# Shaping a nanobody against VapA

The target is VapA, a putative virulence-associated protein from Xenorhabdus, or possibly one domain of it. Its site consists mainly of β-strands and adjoining loops.

Target sequence: MIDAINENEIKVQALKVFSKEMQGKLEQNKLDEIYKKFLLGEKGYAYKSRPYITSYVFYTHVELAVSNGFIFIGHGNVVDSPGSGSYWGKLYAKDFDKLRANTDSFWYISDLTSGIFLFFDLNSTLLANFVGFGISSVLSSGTGYGSWSSVH

Starting nanobody: QVQLVESGGGLVQAGGSLRLSCAASGFTTSIDATRWYRQAPGKEREWVAAINSSNGETYYADSVKGRFTISRDNAKNTVYLQMNSLKPEDTAVYYCNVIGETEEDPYTEYWGQGTQVTVSA

Predicted starting complex, target first:
Amino acid sequence: MIDAINENEIKVQALKVFSKEMQGKLEQNKLDEIYKKFLLGEKGYAYKSRPYITSYVFYTHVELAVSNGFIFIGHGNVVDSPGSGSYWGKLYAKDFDKLRANTDSFWYISDLTSGIFLFFDLNSTLLANFVGFGISSVLSSGTGYGSWSSVH
Amino acid sequence: QVQLVESGGGLVQAGGSLRLSCAASGFTTSIDATRWYRQAPGKEREWVAAINSSNGETYYADSVKGRFTISRDNAKNTVYLQMNSLKPEDTAVYYCNVIGETEEDPYTEYWGQGTQVTVSA
């Protein structure tokens, strides 16, 4: 094990923030389901991925390029200071075709050194997650909507 | 195996300068980013500076802006932290952290063992 910081610790901290932000918006059984899938569930295939976040005064733009030639484009309406963040890591998905066809919304947390993105269908079922490290001048979390497209 | 070796730490008077080095080996591709952290006794590890290898952009914590400069030498696969106008509160163990890729593990972070910096009043 080469890491000084346990990936599970990063995931647990992210879920504490997610649970707080989703309180009253998602039922507890759905939150528990997401928790189990993200922390305890089988990860699926790992794809190299490079998210990029741009924060404007009134909204956040997310791009998440994946090594298989697909890109996620998403938008949140969180008001942040202007800034950007670059991340390097892995997107975990059990079924990428299902992910690209069914993604409705996402949640993210970005700090100075790490980033996590969760992808959901219309029923708030977790379809995939990104975990990575990077450099960001944006410190925020939030929800948004977006979709996948081919860059070929 | 991935190895990160920090060097250049030591004892220096307030107002002095030190240059830390982080030499990296064992990566299968180029390094994507290098970050410096520090940890004072009894405190949590804190981020200090970073350089994005893709575009050369540098980033600094507010507490060190204007005093510290991060740079890299791609030919030697080494990143430097030039620390000027040192203060007693800069006293800490400084750790190099690299985001990179090996055959076994694409895109994760790696840590060095650290180098002690002590700034006396």
């Amino acid at each position: 094990m080469i890491d000084a910081i346990n990936e599970n610790e990063i995931k647990v901290q992210a879920l504490k923030v997610f649970s707080k932000e989703m309180q009253g918006k998602l039922e507890q059984n759905k939150l528990d389901e997401i928790y189990k899938k993200f922390l305890l569930g089988e990860k699926g295939y790992a794809y190299k991925s490079r998210p990029y976040i741009t924060s404007y005064v009134f909204y956040t733009h997310v791009e998440l390029a994946v090594s298989n030639g697909f890109i996620f484009i998403g938008h949140g309406n969180v008001v942040d200071s202007p800034g950007s963040g670059s991340y390097w890591g892995k997107l975990y998905a059990k079924d990428f075709d299902k992910l690209r066809a069914n993604t409705d919304s996402f949640w993210y947390i970005s700090d100075l050194t790490s980033g996590i993105f969760l992808f959901f269908d219309l029923n708030s079922t977790l379809l995939a997650n990104f975990v990575g490290f990077g450099i960001s001048s944006v410190l925020s979390s939030g929800t948004g909507y977006g979709s996948w497209s081919s860059v070929h | 195996q991935v190895q990160l070796v920090e060097s250049g730490g030591g004892l220096v008077q307030a107002g002095g300068s030190l240059r830390l080095s982080c030499a990296a080996s064992g990566f299968t591709t180029s390094i994507d980013a290098t970050r410096w952290y520090r940890q004072a006794p009894g405190k949590e590890r804190e981020w200090v500076a970073a350089i994005n290898s893709s575009n050369g952009e540098t980033y600094y914590a507010d507490s060190v802006k204007g005093r510290f400069t991060i740079s890299r030498d791609n030919a030697k696969n080494t990143v430097y932290l030039q620390m000027n106008s040192l203060k007693p509160e800069d006293t800490a163990v400084y750790y190099c952290n690299v985001i990179g890729e090996t055959e076994e593990d694409p895109y994760t972070e790696y840590w060095g063992q650290g180098t002690q910096v002590t700034v006396s009043a």

Changes in binding are judged from computed structures, and neither structures nor outcomes come from laboratory measurement. Residues are numbered sequentially along each chain, without an antibody numbering scheme.

Initially, all three of the binder's CDR loops touch target Trp88, while its framework rests against target Leu112 and Thr113. Each round makes replacements in the incumbent, the best binder design so far.

## The surface around target Trp88

Problem 1. Is D32I + N52D + P106A predicted to let the binder engage the target more strongly?

Solution. Yes, far more strongly, and it becomes the incumbent. In CDR2, Asn52 only rests against target Trp88; Asp52 adds a hydrogen bond to it and a salt bridge to target Arg50. In CDR1, Ile32 offers the same ring a hydrophobic neighbour in place of an acid. In CDR3, Ala106 meets target Glu7, whereas proline met Lys48. Better-matched chemistry plausibly helps, but the pose also shifts, and no single replacement can be credited.

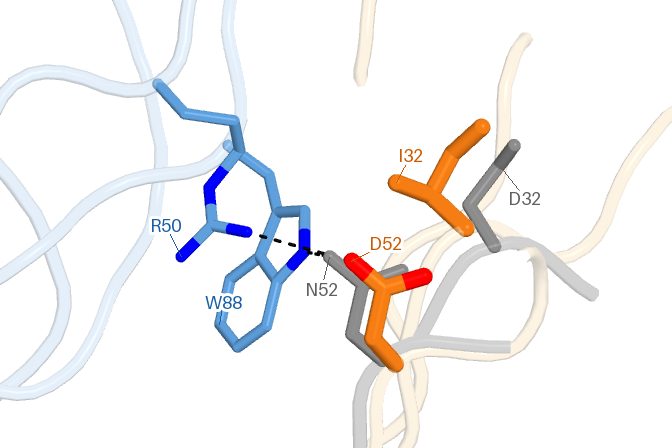
N52D and D32I near target Arg50 and Trp88, with the old binder laid onto the new pose, old side chains gray, new ones orange and target residues blue. Each close-up shows one of several predicted models, with close polar atoms joined by dashes; some don't hold up in repeat predictions, and the text doesn't count them.

Problem 2. How does A33D + E101P + E109I rate for predicted binding: helps, hurts, or neutral?

Solution. It hurts greatly, leaving no reliable pose. In the incumbent, CDR1 Ala33 touches target Trp88. In CDR3, Glu101 forms a salt bridge with target Lys90, and Glu109 pairs backbones with target Ile5. Proline cannot keep that bridge, and a charge beside the ring may also be costly.

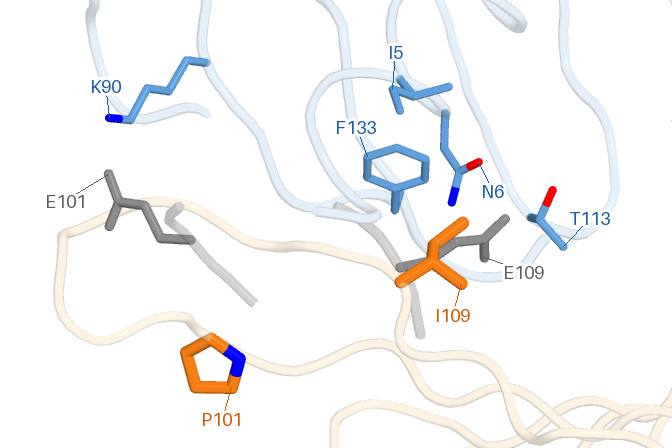
E109I and E101P with target Ile5, Lys90 and Phe133.

Problem 3. Is the effect of A106P + E109Q on predicted affinity positive, negative, or null?

Solution. Strongly negative, and the binder's placement becomes uncertain. Its Ala106 had touched target Glu7, and its Glu109 target Ile5 and Phe133. Restoring proline restricts CDR3 and glutamine removes a charge; either could matter.

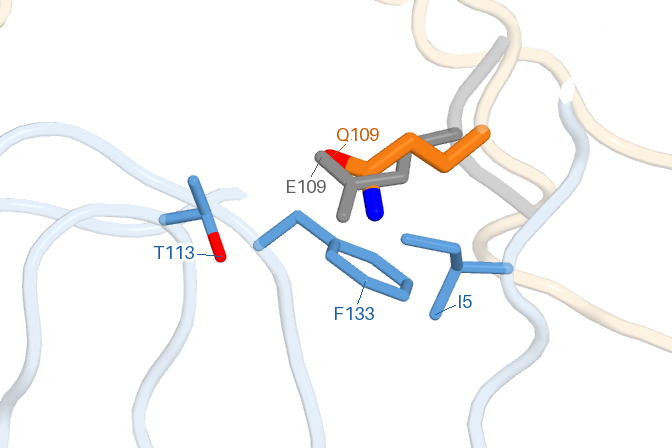
E109Q, laid onto the earlier pose, with target Ile5, Thr113 and Phe133.

Problem 4. Is the I99L + A106N variant expected to bind more tightly than the incumbent?

Solution. No; predicted binding is far weaker, with no dependable pose. The incumbent's CDR3 Ile99 lies against target Trp88 and Phe133. Leucine's different branching may fit these rings poorly, though the polar Asn106, replacing alanine beside target Glu7, could equally be responsible.

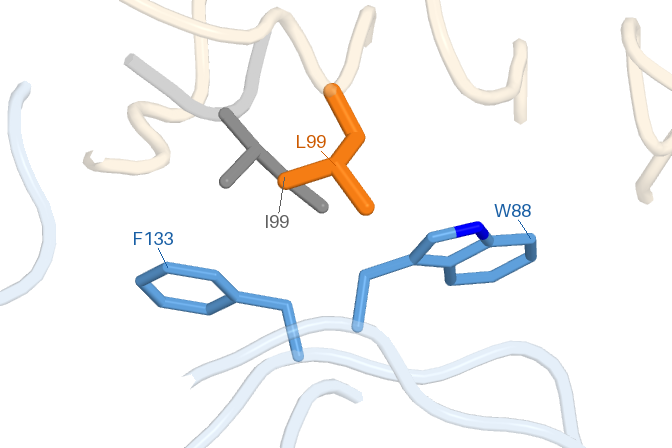
I99L with target Trp88 and Phe133.

## The patch around target Phe133 and Gly134

Problem 5. Will I32F + R35P + I99V strengthen the modelled engagement?

Solution. No, it is far weaker, and the binder cannot be placed confidently. Proline removes the CDR1 Arg35 side chain, which hydrogen-bonds to the backbone of target Thr113 and Gly134. Meanwhile, two binder isoleucines touching target Trp88 change size, so the cause remains open.

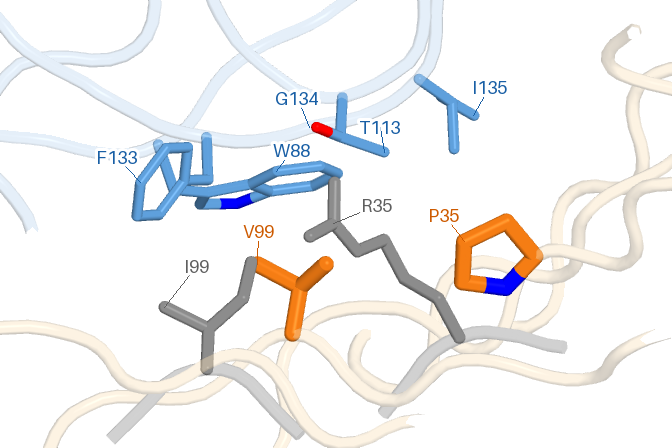
R35P and I99V with target Trp88, Thr113, Phe133 and Gly134.

Problem 6. Does I32L + R35L + A50L help predicted binding, hurt it, or prove neutral?

Solution. It hurts severely, and no trustworthy pose emerges. Leucine cannot reproduce the side-chain hydrogen bonds of binder Arg35. It also reshapes position 32 and enlarges CDR2 Ala50, which only grazes target Trp88 and Ile135. Extra hydrophobicity alone seems insufficient.

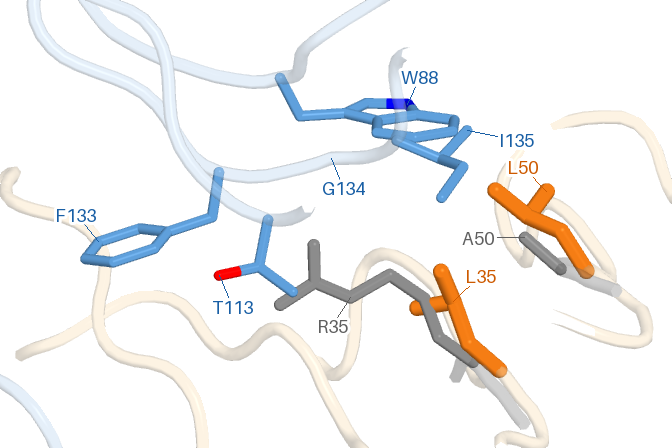
R35L and A50L with target Trp88, Thr113, Gly134 and Ile135.

Problem 7. Is the computed effect of A50T + Y107F on affinity positive, negative, or null?

Solution. Strongly negative, with the pose unresolved. The incumbent's CDR3 Tyr107 lies across target Trp88, Gly89, Lys90 and Phe133. Phenylalanine removes only its hydroxyl, while threonine adds a branch at binder position 50. Crowding there is possible but unproven.

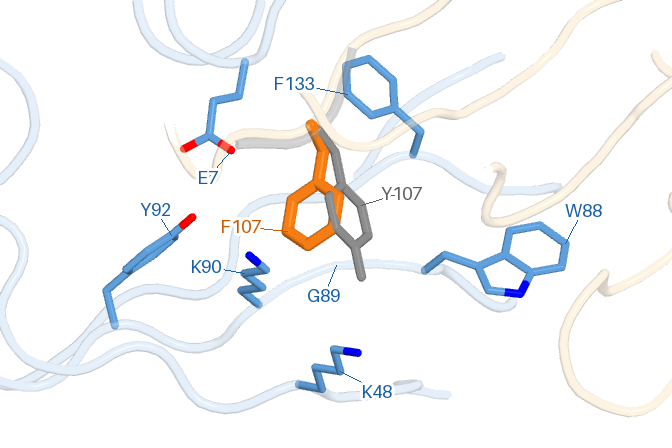
Y107F, laid onto the earlier pose, with target Trp88, Gly89, Lys90 and Phe133.

Problem 8. Is the R35Y + I99V + E101D variant predicted to hold the target more tightly?

Solution. No; modelled binding is much weaker, and new contacts cannot be trusted. The binder swaps Arg35 for a rigid ring and shortens the side chains reaching target Trp88 and Phe133 (position 99) and Lys90 (position 101). Lost reach may contribute.

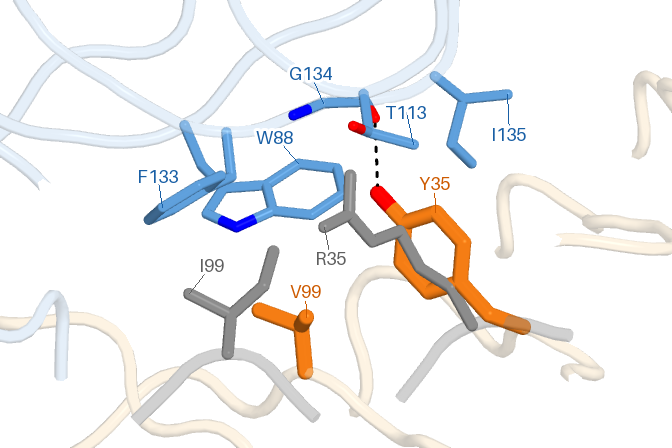
R35Y and I99V with target Trp88, Thr113, Phe133 and Gly134.

## CDR3 between target Glu7 and Lys90

Problem 9. Is D105G + Y107N expected to make the binder engage more strongly?

Solution. Yes, more strongly, and both replacements carry forward. Gly105 gives up aspartate's salt bridge to target Lys90 but keeps the backbone hydrogen bond. Asn107 loses much of tyrosine's packing, still touches target Phe133, and gains a backbone-to-backbone bond with target Glu7. Elsewhere, binder Tyr59 gains a hydrogen bond to target Arg50. A more flexible CDR3 may settle better against the target.

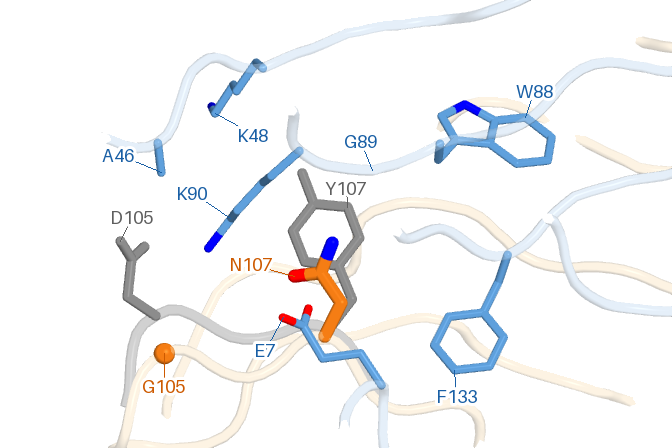
Y107N and D105G with target Glu7, Trp88, Lys90 and Phe133.

Problem 10. How does Y59L + N107Y rate for modelled binding: helps, hurts, or neutral?

Solution. It hurts. Tyr107 recovers its broad packing but loses the backbone pairing with target Glu7. In CDR2, Leu59 keeps contact with target Ile135 but loses Trp88 and the hydrogen bond to Arg50. These losses seem to outweigh the gains, which include a salt bridge from binder Glu57 to target Arg50.

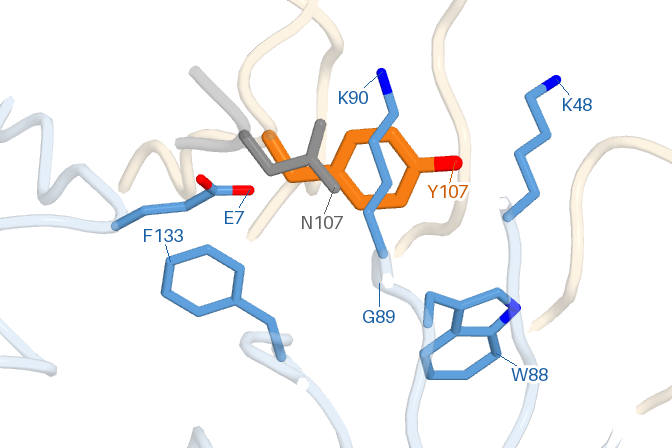
N107Y with target Glu7, Trp88, Lys90 and Phe133.

## The target's N-terminal strand and its neighbours

Problem 11. Is the effect of R35Y + I99F + E109W on predicted affinity positive, negative, or null?

Solution. Strongly negative, with no credible pose. Large rings replace binder residues that contact target Thr113 and Gly134 (Arg35), Trp88 and Phe133 (Ile99), and Ile5 and Phe133 (Glu109). Together they may overfill the interface.

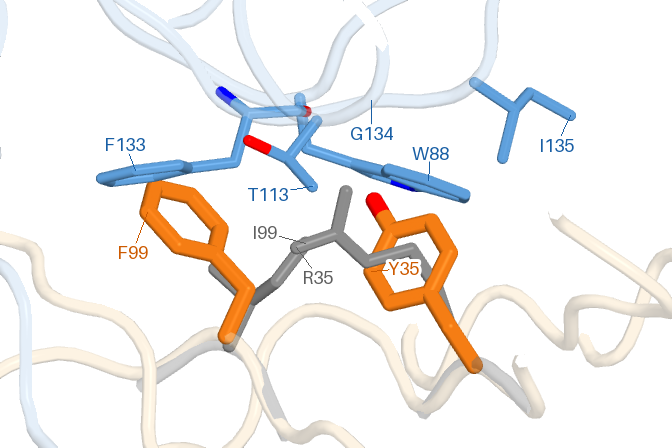
R35Y and I99F, laid onto the earlier pose, with target Trp88, Thr113 and Phe133.

Problem 12. Is the A106Y + T108F variant predicted to bind more tightly than the incumbent?

Solution. No; computed binding is far weaker. Tyr106 keeps contact with target Glu7 and reaches Lys43. However, where CDR3 Thr108 lay along target Ala4, Ile5 and Asn6, phenylalanine touches only Asn6. Binder Arg45 also loses target Leu112, and binder Tyr59 its bond to target Arg50, suggesting a disturbance beyond the loop.

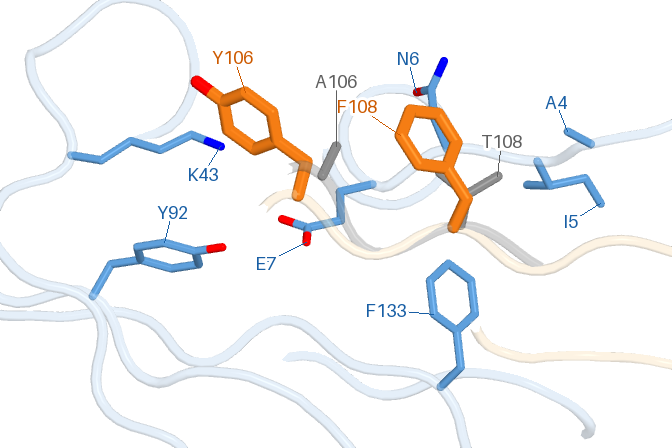
T108F and A106Y with target Ala4, Ile5, Asn6, Glu7 and Lys43.

Problem 13. Will I32V + E109N let the modelled binder engage more strongly?

Solution. No, less strongly. The smaller Val32 still touches target Trp88. Asn109 keeps the backbone pairing with target Ile5 and adds a hydrogen bond to it, as does binder Thr108. Yet both stop packing against Ile5, and packing on target Ala4 and Leu112 also diminishes. The added bonds apparently do not compensate.

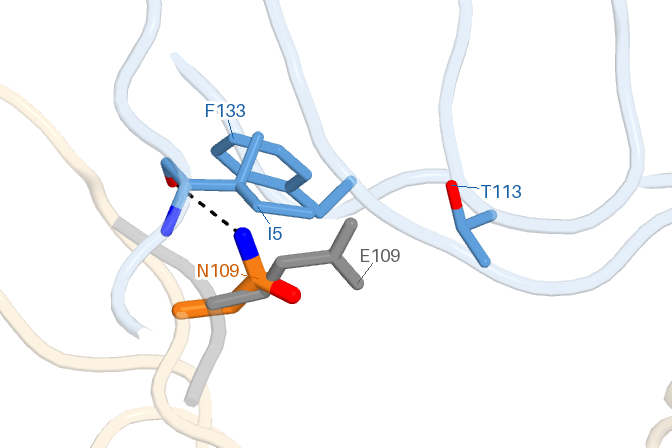
E109N with target Ile5, Thr113 and Phe133.

Problem 14. Is I32F + A106N + T108S helpful, harmful, or neutral for predicted binding?

Solution. Very harmful. Phe32 still meets target Trp88, Asn106 trades target Glu7 for a hydrogen bond to Lys43, and Ser108 loses threonine's packing on target Ala4 to Asn6, merely brushing Phe133. Binder Arg45 and Tyr59 lose the same contacts as in round 12. Threonine may fit position 108 better than a larger or smaller residue, although both rounds also replace Ala106.

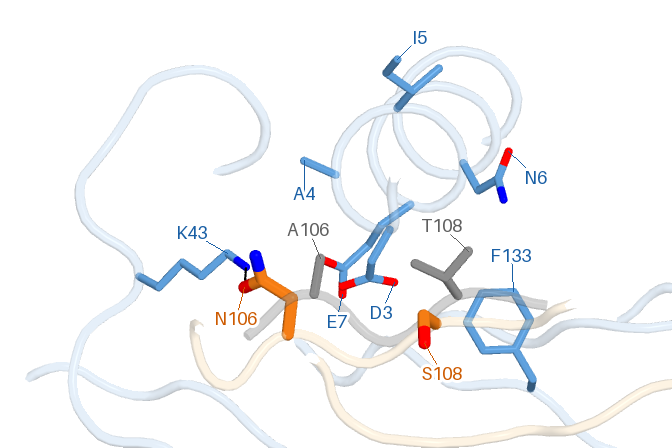
T108S and A106N with target Ala4, Ile5, Asn6, Glu7 and Lys43.

Problem 15. Is the effect of R35P + N107Y + E109S on computed affinity positive, negative, or null?

Solution. Positive, making this the incumbent. Pro35 exchanges arginine's hydrogen bonds for packing on target Ile135, which binder Ala50 now also contacts, while binder Trp47 gains target Leu112. Tyr107 again spans target Trp88 to Lys90 and Phe133. Ser109 stops packing on target Ile5 but retains their backbone pairing and the Phe133 contact. Binder Thr108 loses target Ala4 and Ile5, so that packing appears dispensable here. R35P and N107Y each appeared in a losing variant, showing that a combination's result need not apply to each member.

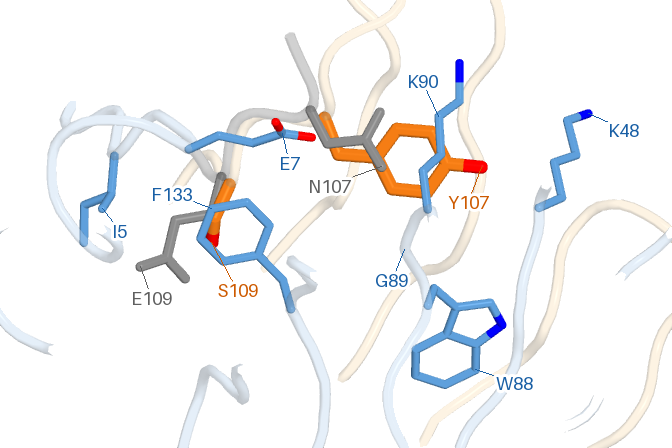
N107Y and E109S with target Ile5, Glu7, Trp88 and Phe133.

Problem 16. Is the S109Y + Y110N variant expected to bind the target more tightly?

Solution. No; predicted binding is weaker. Tyr109 keeps serine's contacts and adds target Thr113. Next along CDR3, Tyr110 had covered target Ile2 and Ala4, whereas asparagine reaches only Ala4. Binder Ala106 also loses target Glu7. Uncovering the hydrophobic Ile2 may be part of the cost.

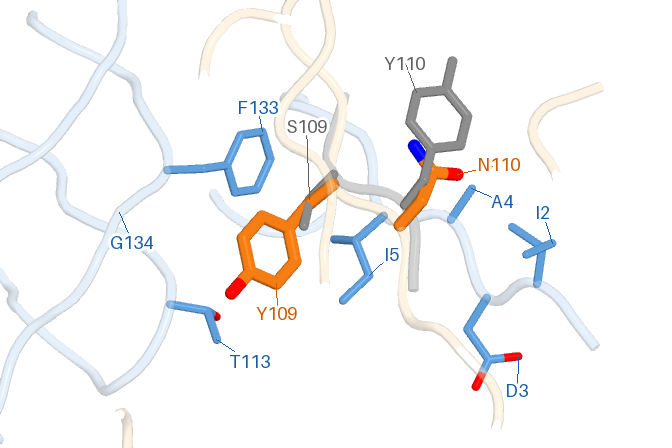
S109Y and Y110N with target Ile2, Ala4, Ile5, Thr113 and Phe133.

## The whole interface

The best design comes from round 15. It carries D32I + R35P + N52D + D105G + P106A + E109S, has a confidently modelled interface, and is predicted to bind far better than the start.

Final sequence: QVQLVESGGGLVQAGGSLRLSCAASGFTTSIIATPWYRQAPGKEREWVAAIDSSNGETYYADSVKGRFTISRDNAKNTVYLQMNSLKPEDTAVYYCNVIGETEEGAYTSYWGQGTQVTVSA

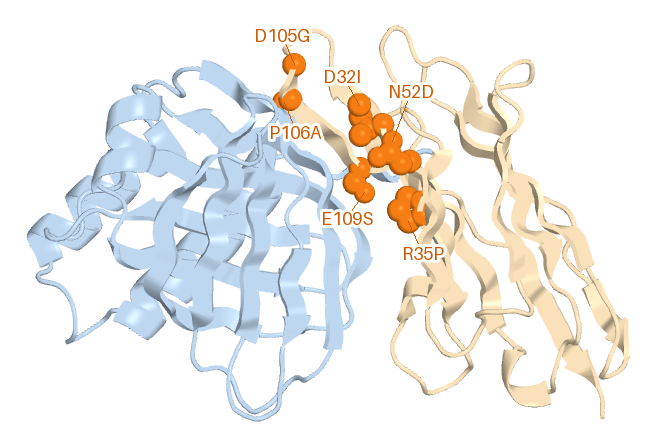
The final complex, with the target pale blue, the binder pale orange and side chains that differ from the start as orange spheres.

The predictions favor hydrophobic cover for target Trp88, Phe133 and Ile135, supplied by binder Ile32, Ile99 and Tyr107 and the compact Ala33, Pro35 and Ala50. Arg35 and Asn107 are workable alternatives in an earlier incumbent. Around this core, they favor polar partners for the target's positive charges: binder Asp52 and Tyr59 for Arg50, and binder Glu101 for Lys90. Framework Tyr37, Arg45 and Trp47 cover target Leu112.

Along CDR3, the favored design has small residues at 105, 106 and 109, keeps Thr108, pairs backbones with the target's N-terminal strand, and lays Tyr110 over target Ile2. The predictions disfavor combinations that reshape Ile32 or Ile99, enlarge Ala33, Ala50 or Ala106, replace Glu101, or remove the rings of Tyr59 or Tyr110. Because every round changes several residues, each single-position preference remains an inference.